Q: The target is a DUF1318 domain-containing protein from Gammaproteobacteria, possibly just one domain of it: MSTRSLGFALLFGLLALMGGRETLAADLSLSSAKTQGLVGEQYDGYLGRVAGGADVQRLIANVNAKRRAQYQRIAQANNISLAAVEARAGQKTIEKTAPGHLIKLQGQGWRKK

The starting design is a 66-residue minibinder: DEDAEAAFEIALILQRIARRFLERLERRLRKSRRSPRRLKRLLKRLIRVFIDLVLDLLADYILDND

Modelled complex:
């Protein structure tokens, strides 16, 4: 690999790390969204939107659809209501949320854990 | 990641098998005239513990792999 090619690769990699994540909606990860305060864990077992636009809503919709499918499987397998699974899962995900990330308790607004 | 998702699906299958076994045992004890109420309560508590463990694993999976 030539010296010029290595320099371009390092420069491109550095720019991608420092700048690209902030502007690219298609690359938004859940971890990044939680760190930026755009989403948080709710008491009902699902992600909620704290800030951001269509890219954040799309992330949330995708994650919540997967969660709902798993909650439905657990509810059916254990002969309990979907709502009971959702509430219990929400308790667990909030309990396990890292300090500094946003959570929403029942009847309350967003707060840092 | 595909490996973490597969491990979670396997854990769900194992939980389902364990839960069905405990429910089958509980039904057999419920039909028995000699089964004590304390044993029936213990089995119901064990079933709830397994559900809680699965939800704990689900929360770990969600928080680590989302």
């Amino acid at each position: 690999m030539s010296t010029r090619s290595l320099g371009f690769a390092l420069l491109f990699g550095l720019l991608a790390l420092m700048g690209g994540r902030e502007t690219l909606a298609a690359d938004l990860s859940l971890s990044s969204a939680k760190t930026q305060g755009l989403v948080g864990e709710q008491y009902d077992g699902y992600l909620g939107r704290v800030a951001g636009g269509a890219d954040v809503q799309r992330l949330i919709a995708n994650v919540n659809a997967k969660r709902r499918a798993q909650y439905q499987r657990i509810a059916q397998a254990n002969n309990i209501s979907l709502a009971a699974v959702e509430a219990r899962a929400g308790q667990k995900t909030i309990e396990k949320t890292a300090p500094g990330h946003l959570i929403k308790l029942q009847g309350q607004g967003w707060r840092k854990k | 990641d595909e490996d973490a998702e597969a491990a979670f699906e396997i854990a769900l299958i194992l939980q389902r098998i364990a839960r069905r076994f405990l429910e089958r045992l509980e039904r057999r004890l419920r039909k028995s005239r000699r089964s004590p109420r304390r044993l029936k309560r213990l089995l119901k508590r064990l079933i709830r513990v397994f559900i809680d463990l699965v939800l704990d694993l689900l929360a770990d999976y969600i928080l680590d792999n989302d």

What is the site like?

A: It is mostly helical, mixing hydrophobic target residues such as Leu30 and Ile74 with polar Gln70 and Asn78 and several arginines and lysines. All structures and changes in binding here are predictions, not measurements. Each variant is compared with the reference, the best design so far.

Q: What does changing the binder's valine 54 to isoleucine do?

A: Val54, in the second helix, has no defined contacts, because the starting design cannot be placed reliably on the target. The predicted effect is neutral. Ile54 rests against the target's Ile74, but an extra methylene seems too little to matter.

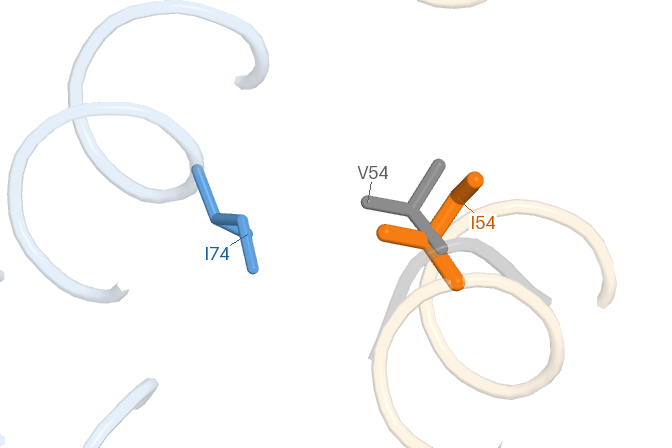
Valine 54 to isoleucine near Ile74, with the old side chain gray (overlaid on the new pose), the new one orange and target residues blue. Dashes in these pictures mark polar contacts in a single prediction; the text counts only contacts that most of the models share.

Q: And leucine 12 to isoleucine, in the first helix?

A: Leu12 likewise has no assignable partner. The variant ranks about level with the start. Its placement remains uncertain, and the two isomers offer much the same chemistry.

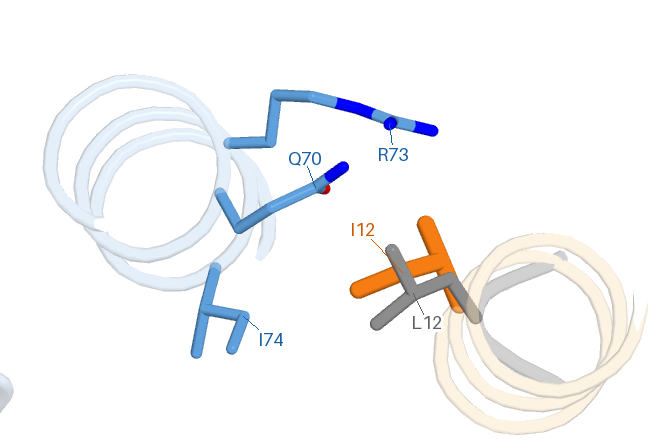
Leucine 12 to isoleucine, with the target's Gln70, Arg73 and Ile74.

Q: What about arginine 16 to tryptophan with isoleucine 62 to tyrosine?

A: These sit in the first and second helices respectively, without established contacts. Predicted binding is essentially unchanged. Trp16 grazes the target's Ala77, while Tyr62 lies against its Arg67 and Tyr71 and hydrogen-bonds to Gln70. Those contacts bring no evident gain.

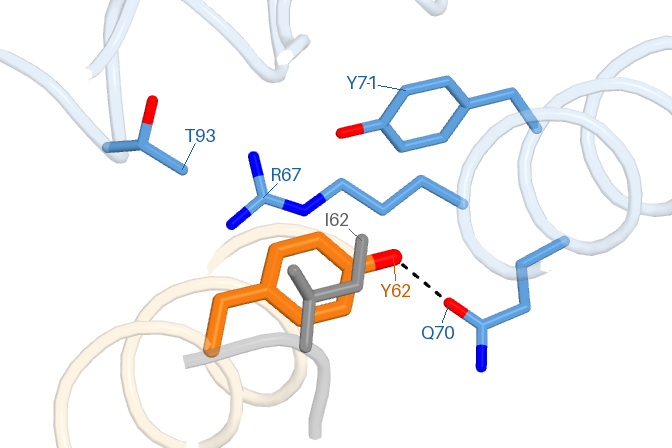
Isoleucine 62 to tyrosine, overlaid on the new pose, with the target's Arg67, Gln70 and Tyr71.

Q: Leucine 12 to glutamate?

A: The reference is still the start, so Leu12's partners are unknown. The ranking hardly moves. Glu12 forms a salt bridge with the target's Arg73, but one charge pair is apparently insufficient.

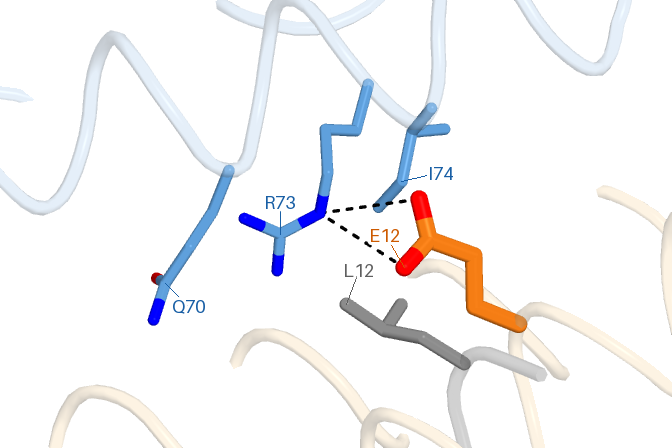
Leucine 12 to glutamate, with the target's Gln70, Arg73 and Ile74.

Q: And leucine 12 to tyrosine?

A: This replaces the same unplaced leucine. It is predicted to strengthen binding and becomes the reference. Tyr12 lies across the target's Arg73, Ile74 and Ala77 and hydrogen-bonds to the backbone of Arg73. A broad ring with a hydroxyl probably suits this partly polar helix face better than leucine, isoleucine or glutamate.

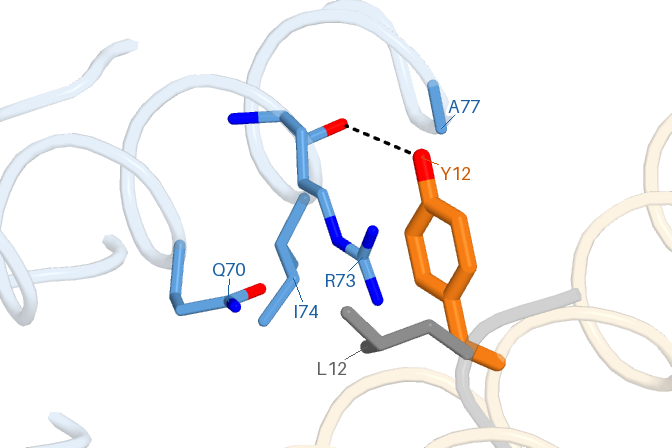
Leucine 12 to tyrosine, with the target's Gln70, Arg73, Ile74 and Ala77.

Q: What happens with isoleucine 62 to glutamate?

A: Ile62 now leans on the target's Arg67 and Tyr71. The predicted effect is positive, and the substitution stays. Glu62 touches the target's Leu30 and forms a salt bridge with Arg67, plausibly a better match for that charge. The binder also shifts: its Tyr12 trades the backbone hydrogen bond for one to the target's Gln70, and its Ile47 and Phe50 reach the target's Asn78.

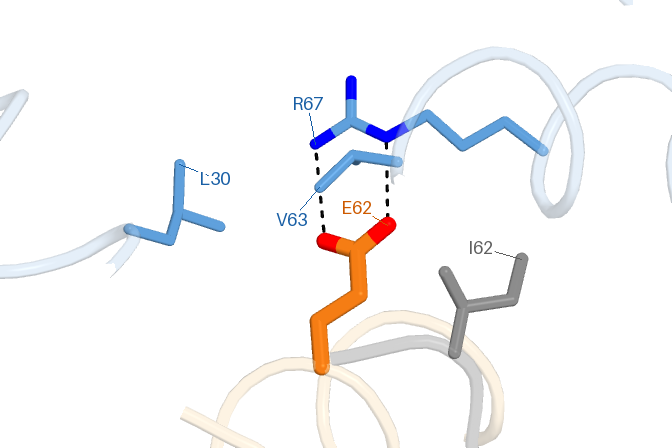
Isoleucine 62 to glutamate, overlaid on the new pose, with the target's Leu30 and Arg67.

Q: Glutamine 15 to asparagine?

A: Gln15, in the first helix, hydrogen-bonds to the target's Asn78. The variant ranks higher and is carried forward. Asn15 bonds to the same partner, so the contacts do not explain the gain, though a shorter side chain may lose less freedom on binding.

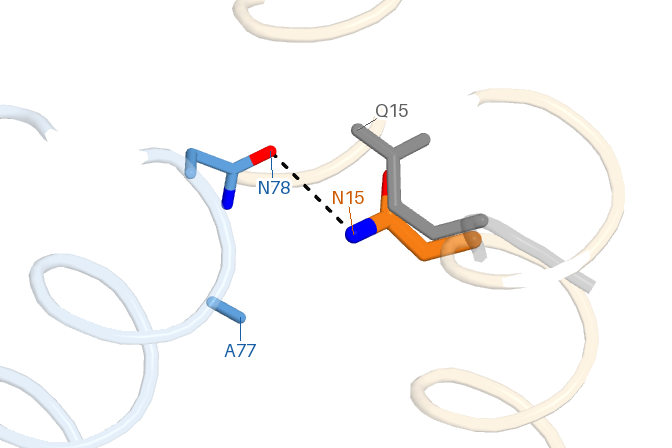
Glutamine 15 to asparagine, with the target's Ala77 and Asn78.

Q: How does arginine 19 to tyrosine fare?

A: Arg19, one helical turn along, hydrogen-bonds to the backbone of the target's Ala77 and touches Asn78. The predicted effect is strongly negative. Tyr19 meets the target's Ala77, Asn78 and Asn79 without that bond. The binder moves, and its Tyr12 loses the target's Gln70 and Ile74, suggesting that arginine helps hold the first helix in position.

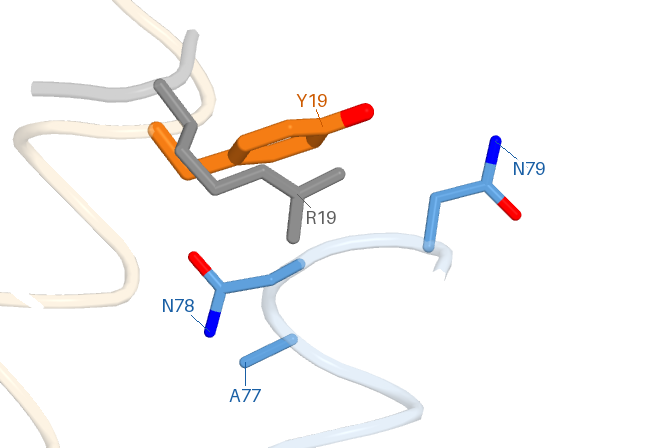
Arginine 19 to tyrosine, overlaid on the new pose, with the target's Ala77, Asn78 and Asn79.

Q: Asparagine 15 to glutamine, together with phenylalanine 50 to leucine?

A: Asn15 bonds to the target's Asn78, and Phe50, in the second helix, covers the target's Ile74 and Asn78. This variant ranks far lower. Gln15 keeps the bond, but Leu50 has no lasting contact. Losing the ring may hurt, although glutamine already ranked below asparagine, so Leu50 cannot take all the blame.

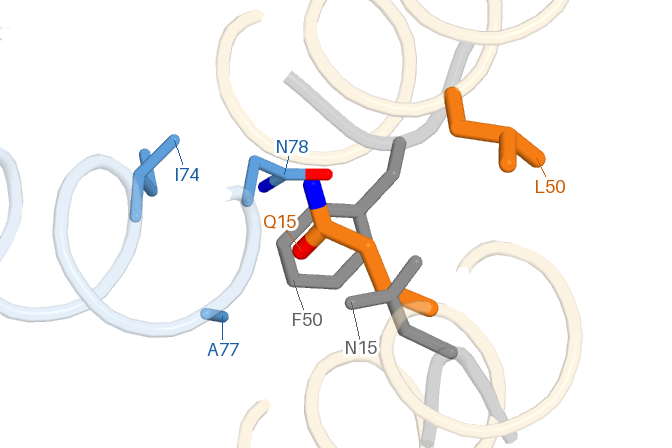
Asparagine 15 to glutamine and phenylalanine 50 to leucine, with the target's Ile74 and Asn78.

Q: What about alanine 59 to lysine?

A: Ala59, in the second helix, makes no consistent contact. The substitution is predicted to weaken binding greatly. Lys59 reaches the target's Thr93 and Lys96 and pairs with its Glu41, but also approaches its positive Lys34 and Arg67. Repulsion or added bulk may outweigh the salt bridge.

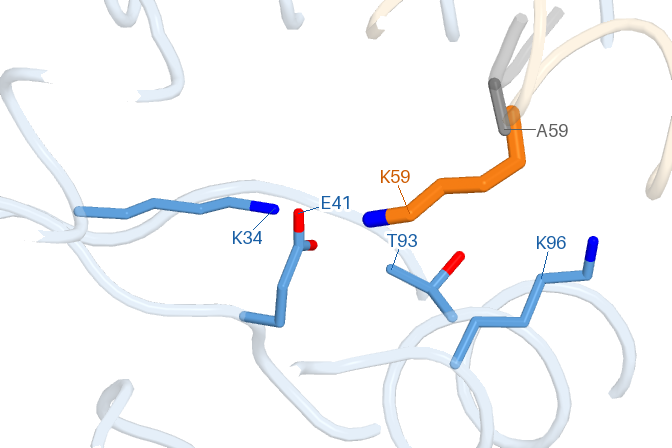
Alanine 59 to lysine, with the target's Lys34, Glu41, Thr93 and Lys96.

Q: Glutamate 62 to proline?

A: Glu62 touches the target's Leu30 and pairs with its Arg67. The variant ranks much lower. Pro62 only brushes Leu30, the salt bridge is gone, and the binder's Asp66 lets go of the target's Ser29 and Leu30. Proline removes the charge and probably distorts the end of the helix.

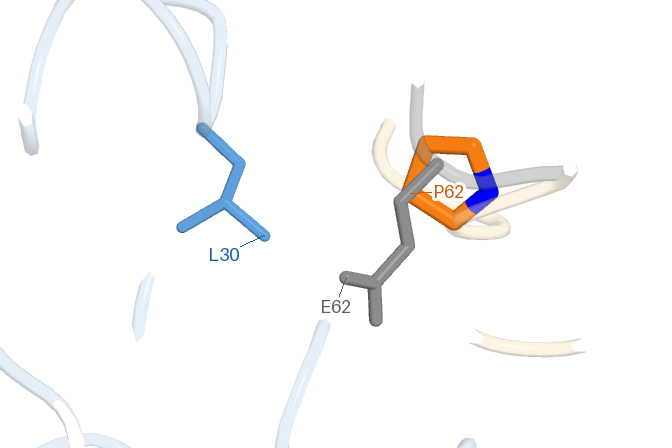
Glutamate 62 to proline, overlaid on the new pose, with the target's Leu30.

Q: Isoleucine 47 to threonine with isoleucine 51 to valine?

A: Both are in the second helix, Ile47 against the target's Asn78 and Ile51 against its Ile74 and Arg88. The pair is predicted to strengthen binding, giving a new reference. Thr47 adds contact with the target's Ile80, Val51 keeps both partners, and the binder's Tyr12 gains a hydrogen bond to the target's Ile74 backbone. Smaller side chains may let the helices settle more snugly, but neither substitution can be credited alone.

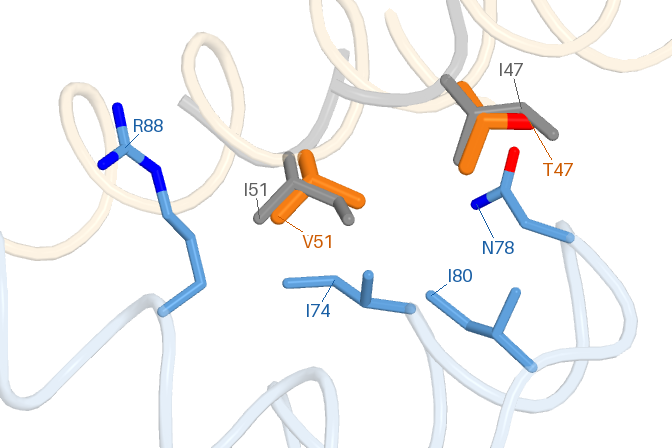
Isoleucine 47 to threonine and isoleucine 51 to valine, with the target's Ile74, Asn78, Ile80 and Arg88.

Q: Arginine 19 to glutamine with aspartate 66 to glutamine?

A: Arg19 now touches and hydrogen-bonds to the target's Asn78. Asp66, at the binder's tail, contacts the target's Ser29 and hydrogen-bonds to its Leu30 and Ser31. The predicted effect is heavily negative. Gln19 retains its Asn78 contacts, while Gln66 merely touches Leu30. The tail's lost bonds could matter, but this variant cannot separate the two substitutions.

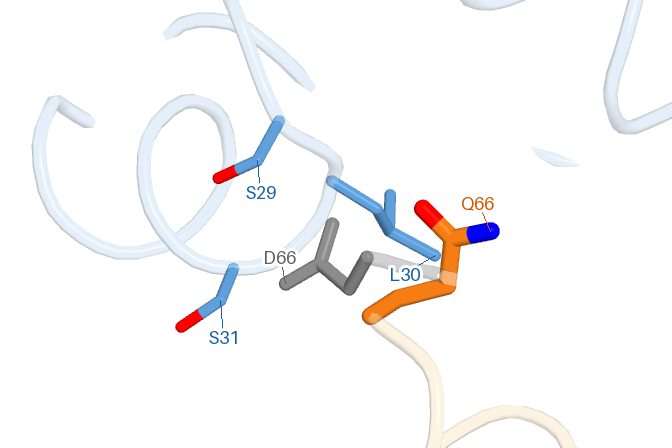
Aspartate 66 to glutamine, with the target's Ser29, Leu30 and Ser31.

Q: Arginine 19 to glutamine with alanine 59 to isoleucine?

A: Arg19 holds the target's Asn78, and Ala59 just skims its Lys96. The combination ranks far lower. Gln19 scarcely reaches the target, while Ile59 presses against its Lys92, Thr93 and Lys96. The binder's Glu62 also ends up near the target's like-charged Glu41. Either substitution could be responsible.

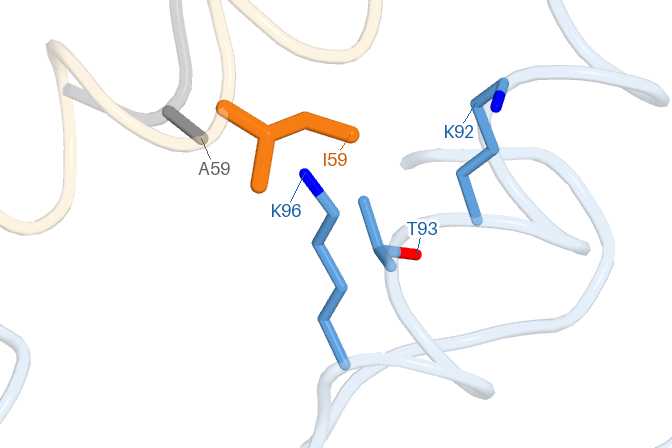
Alanine 59 to isoleucine, with the target's Lys92, Thr93 and Lys96.

Q: And arginine 19 to glutamine alone?

A: Again the starting point is Arg19's bond to the target's Asn78. The substitution is predicted to weaken binding sharply. Gln19 still bonds there, but the binder's Tyr12 loses both its hydrogen bonds. As with tyrosine at position 19, arginine's reach or charge seems to be missed. This change could account for both preceding losses, leaving Gln66 and Ile59 unjudged.

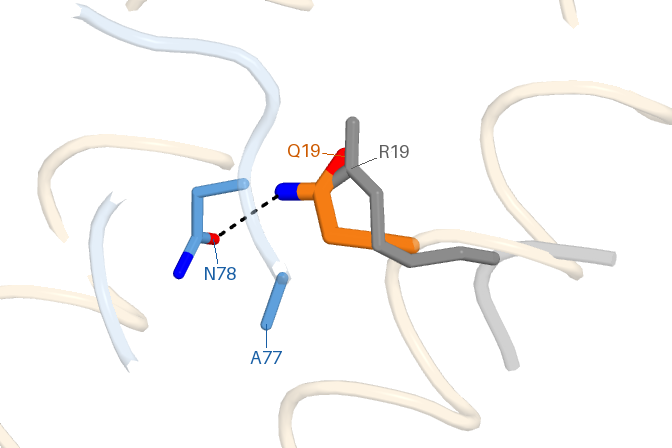
Arginine 19 to glutamine, with the target's Ala77 and Asn78.

Q: Arginine 19 to glutamine with lysine 31 to arginine?

A: Arg19 engages the target's Asn78, whereas Lys31, further along the first helix, has no regular partner. The predicted effect is again strongly negative. Arg31 finds no partner either. Gln19 keeps Asn78, but the binder's Tyr12 loses its hydrogen bonds, so Gln19 is the likely cause.

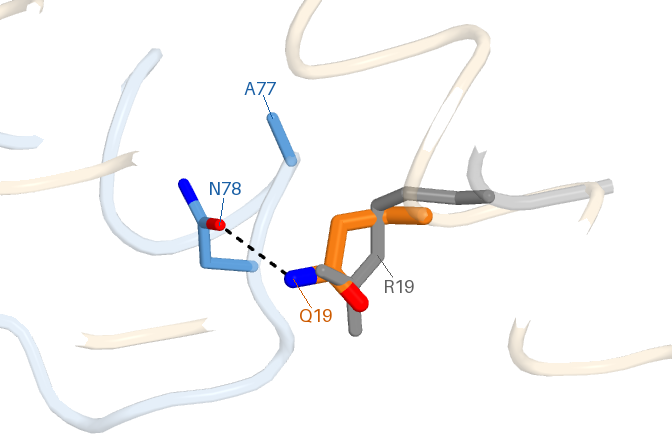
Arginine 19 to glutamine in the variant with Arg31, beside the target's Ala77 and Asn78.

Q: Valine 51 to leucine with aspartate 56 to tyrosine?

A: Val51 sits against the target's Ile74 and Arg88, and Asp56, in the same helix, forms salt bridges with its Lys92 and Lys96. The variant ranks much lower. The pose shifts, Leu51 makes only glancing contacts, and Tyr56 touches Lys96 with no charge to offer. Poorer fit and lost salt bridges may both contribute.

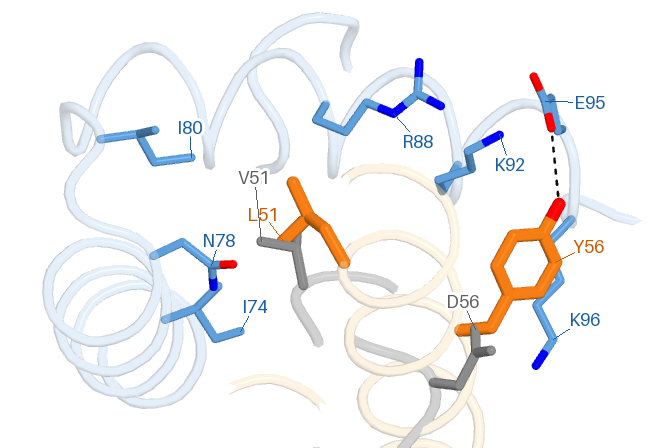
Valine 51 to leucine and aspartate 56 to tyrosine, with the target's Ile74, Arg88, Lys92 and Lys96.

Q: Valine 51 to arginine?

A: Val51 nestles against the target's Ile74 and Arg88. The predicted effect is severely negative, and the binder can no longer be placed reliably. A long, positive side chain probably suits neither hydrophobic Ile74 nor positive Arg88.

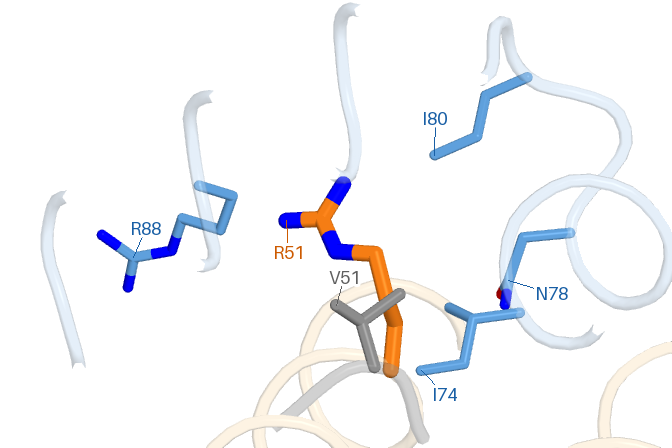
Valine 51 to arginine, with the target's Ile74, Asn78, Ile80 and Arg88.

Q: Tyrosine 12 to leucine?

A: Tyr12 covers the target's Arg73, Ile74 and Ala77 and hydrogen-bonds to its Gln70 and the Ile74 backbone. This reversal is predicted to weaken binding greatly. Leu12 still touches Arg73 and Ile74 but loses Ala77 and both bonds, suggesting that hydrophobic contact alone is not enough here.

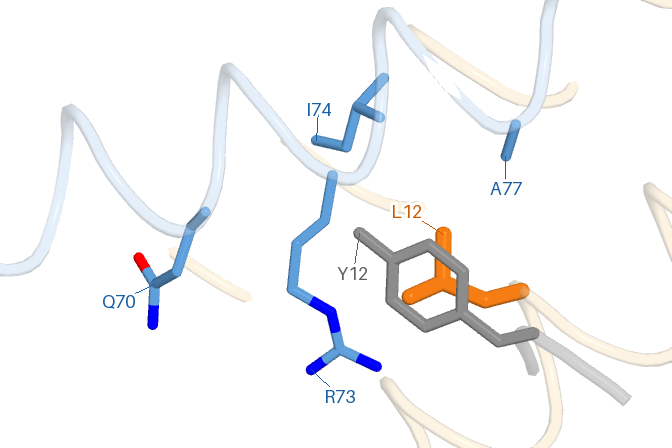
Tyrosine 12 to leucine, with the target's Gln70, Arg73, Ile74 and Ala77.

Q: Which design is best overall?

A: The one carrying Tyr12, Asn15, Thr47, Val51 and Glu62, which ranks far higher than the start and has a confidently predicted interface: DEDAEAAFEIAYILNRIARRFLERLERRLRKSRRSPRRLKRLLKRLTRVFVDLVLDLLADYELDND

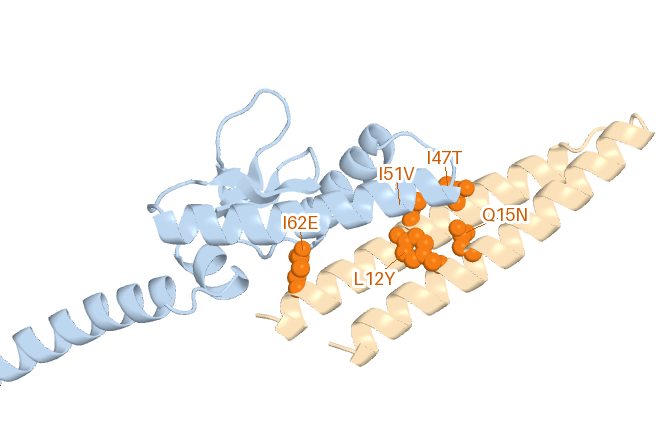
The final complex, with the target pale blue, the binder pale orange and side chains that differ from the start as orange spheres.

Q: What does this target want from a binder?

A: On the binder's first helix, the predictions favor tyrosine at 12, combining a ring with hydrogen bonding, and asparagine at 15 and arginine at 19, both facing the target's Asn78.

On the second helix, they favor the compact pair Thr47 and Val51. The binder's Phe50, Val54 and Leu55 join Val51 around the target's Ile74, and Leu58 meets the target's Arg67 and Gln70, though their individual worth is not established.

Acidic binder residues answer the target's positive charges: Glu62 pairs with Arg67, Glu9 with Arg73, Asp52 with Arg88, and Asp56 with Lys92 and Lys96. Of these, only Glu62 is supported by single substitutions. The binder's Asp66 also bonds to the target's Leu30 and Ser31.

The predictions argue against leucine at binder position 12, glutamine or tyrosine at 19, arginine at 51, lysine at 59 and proline at 62.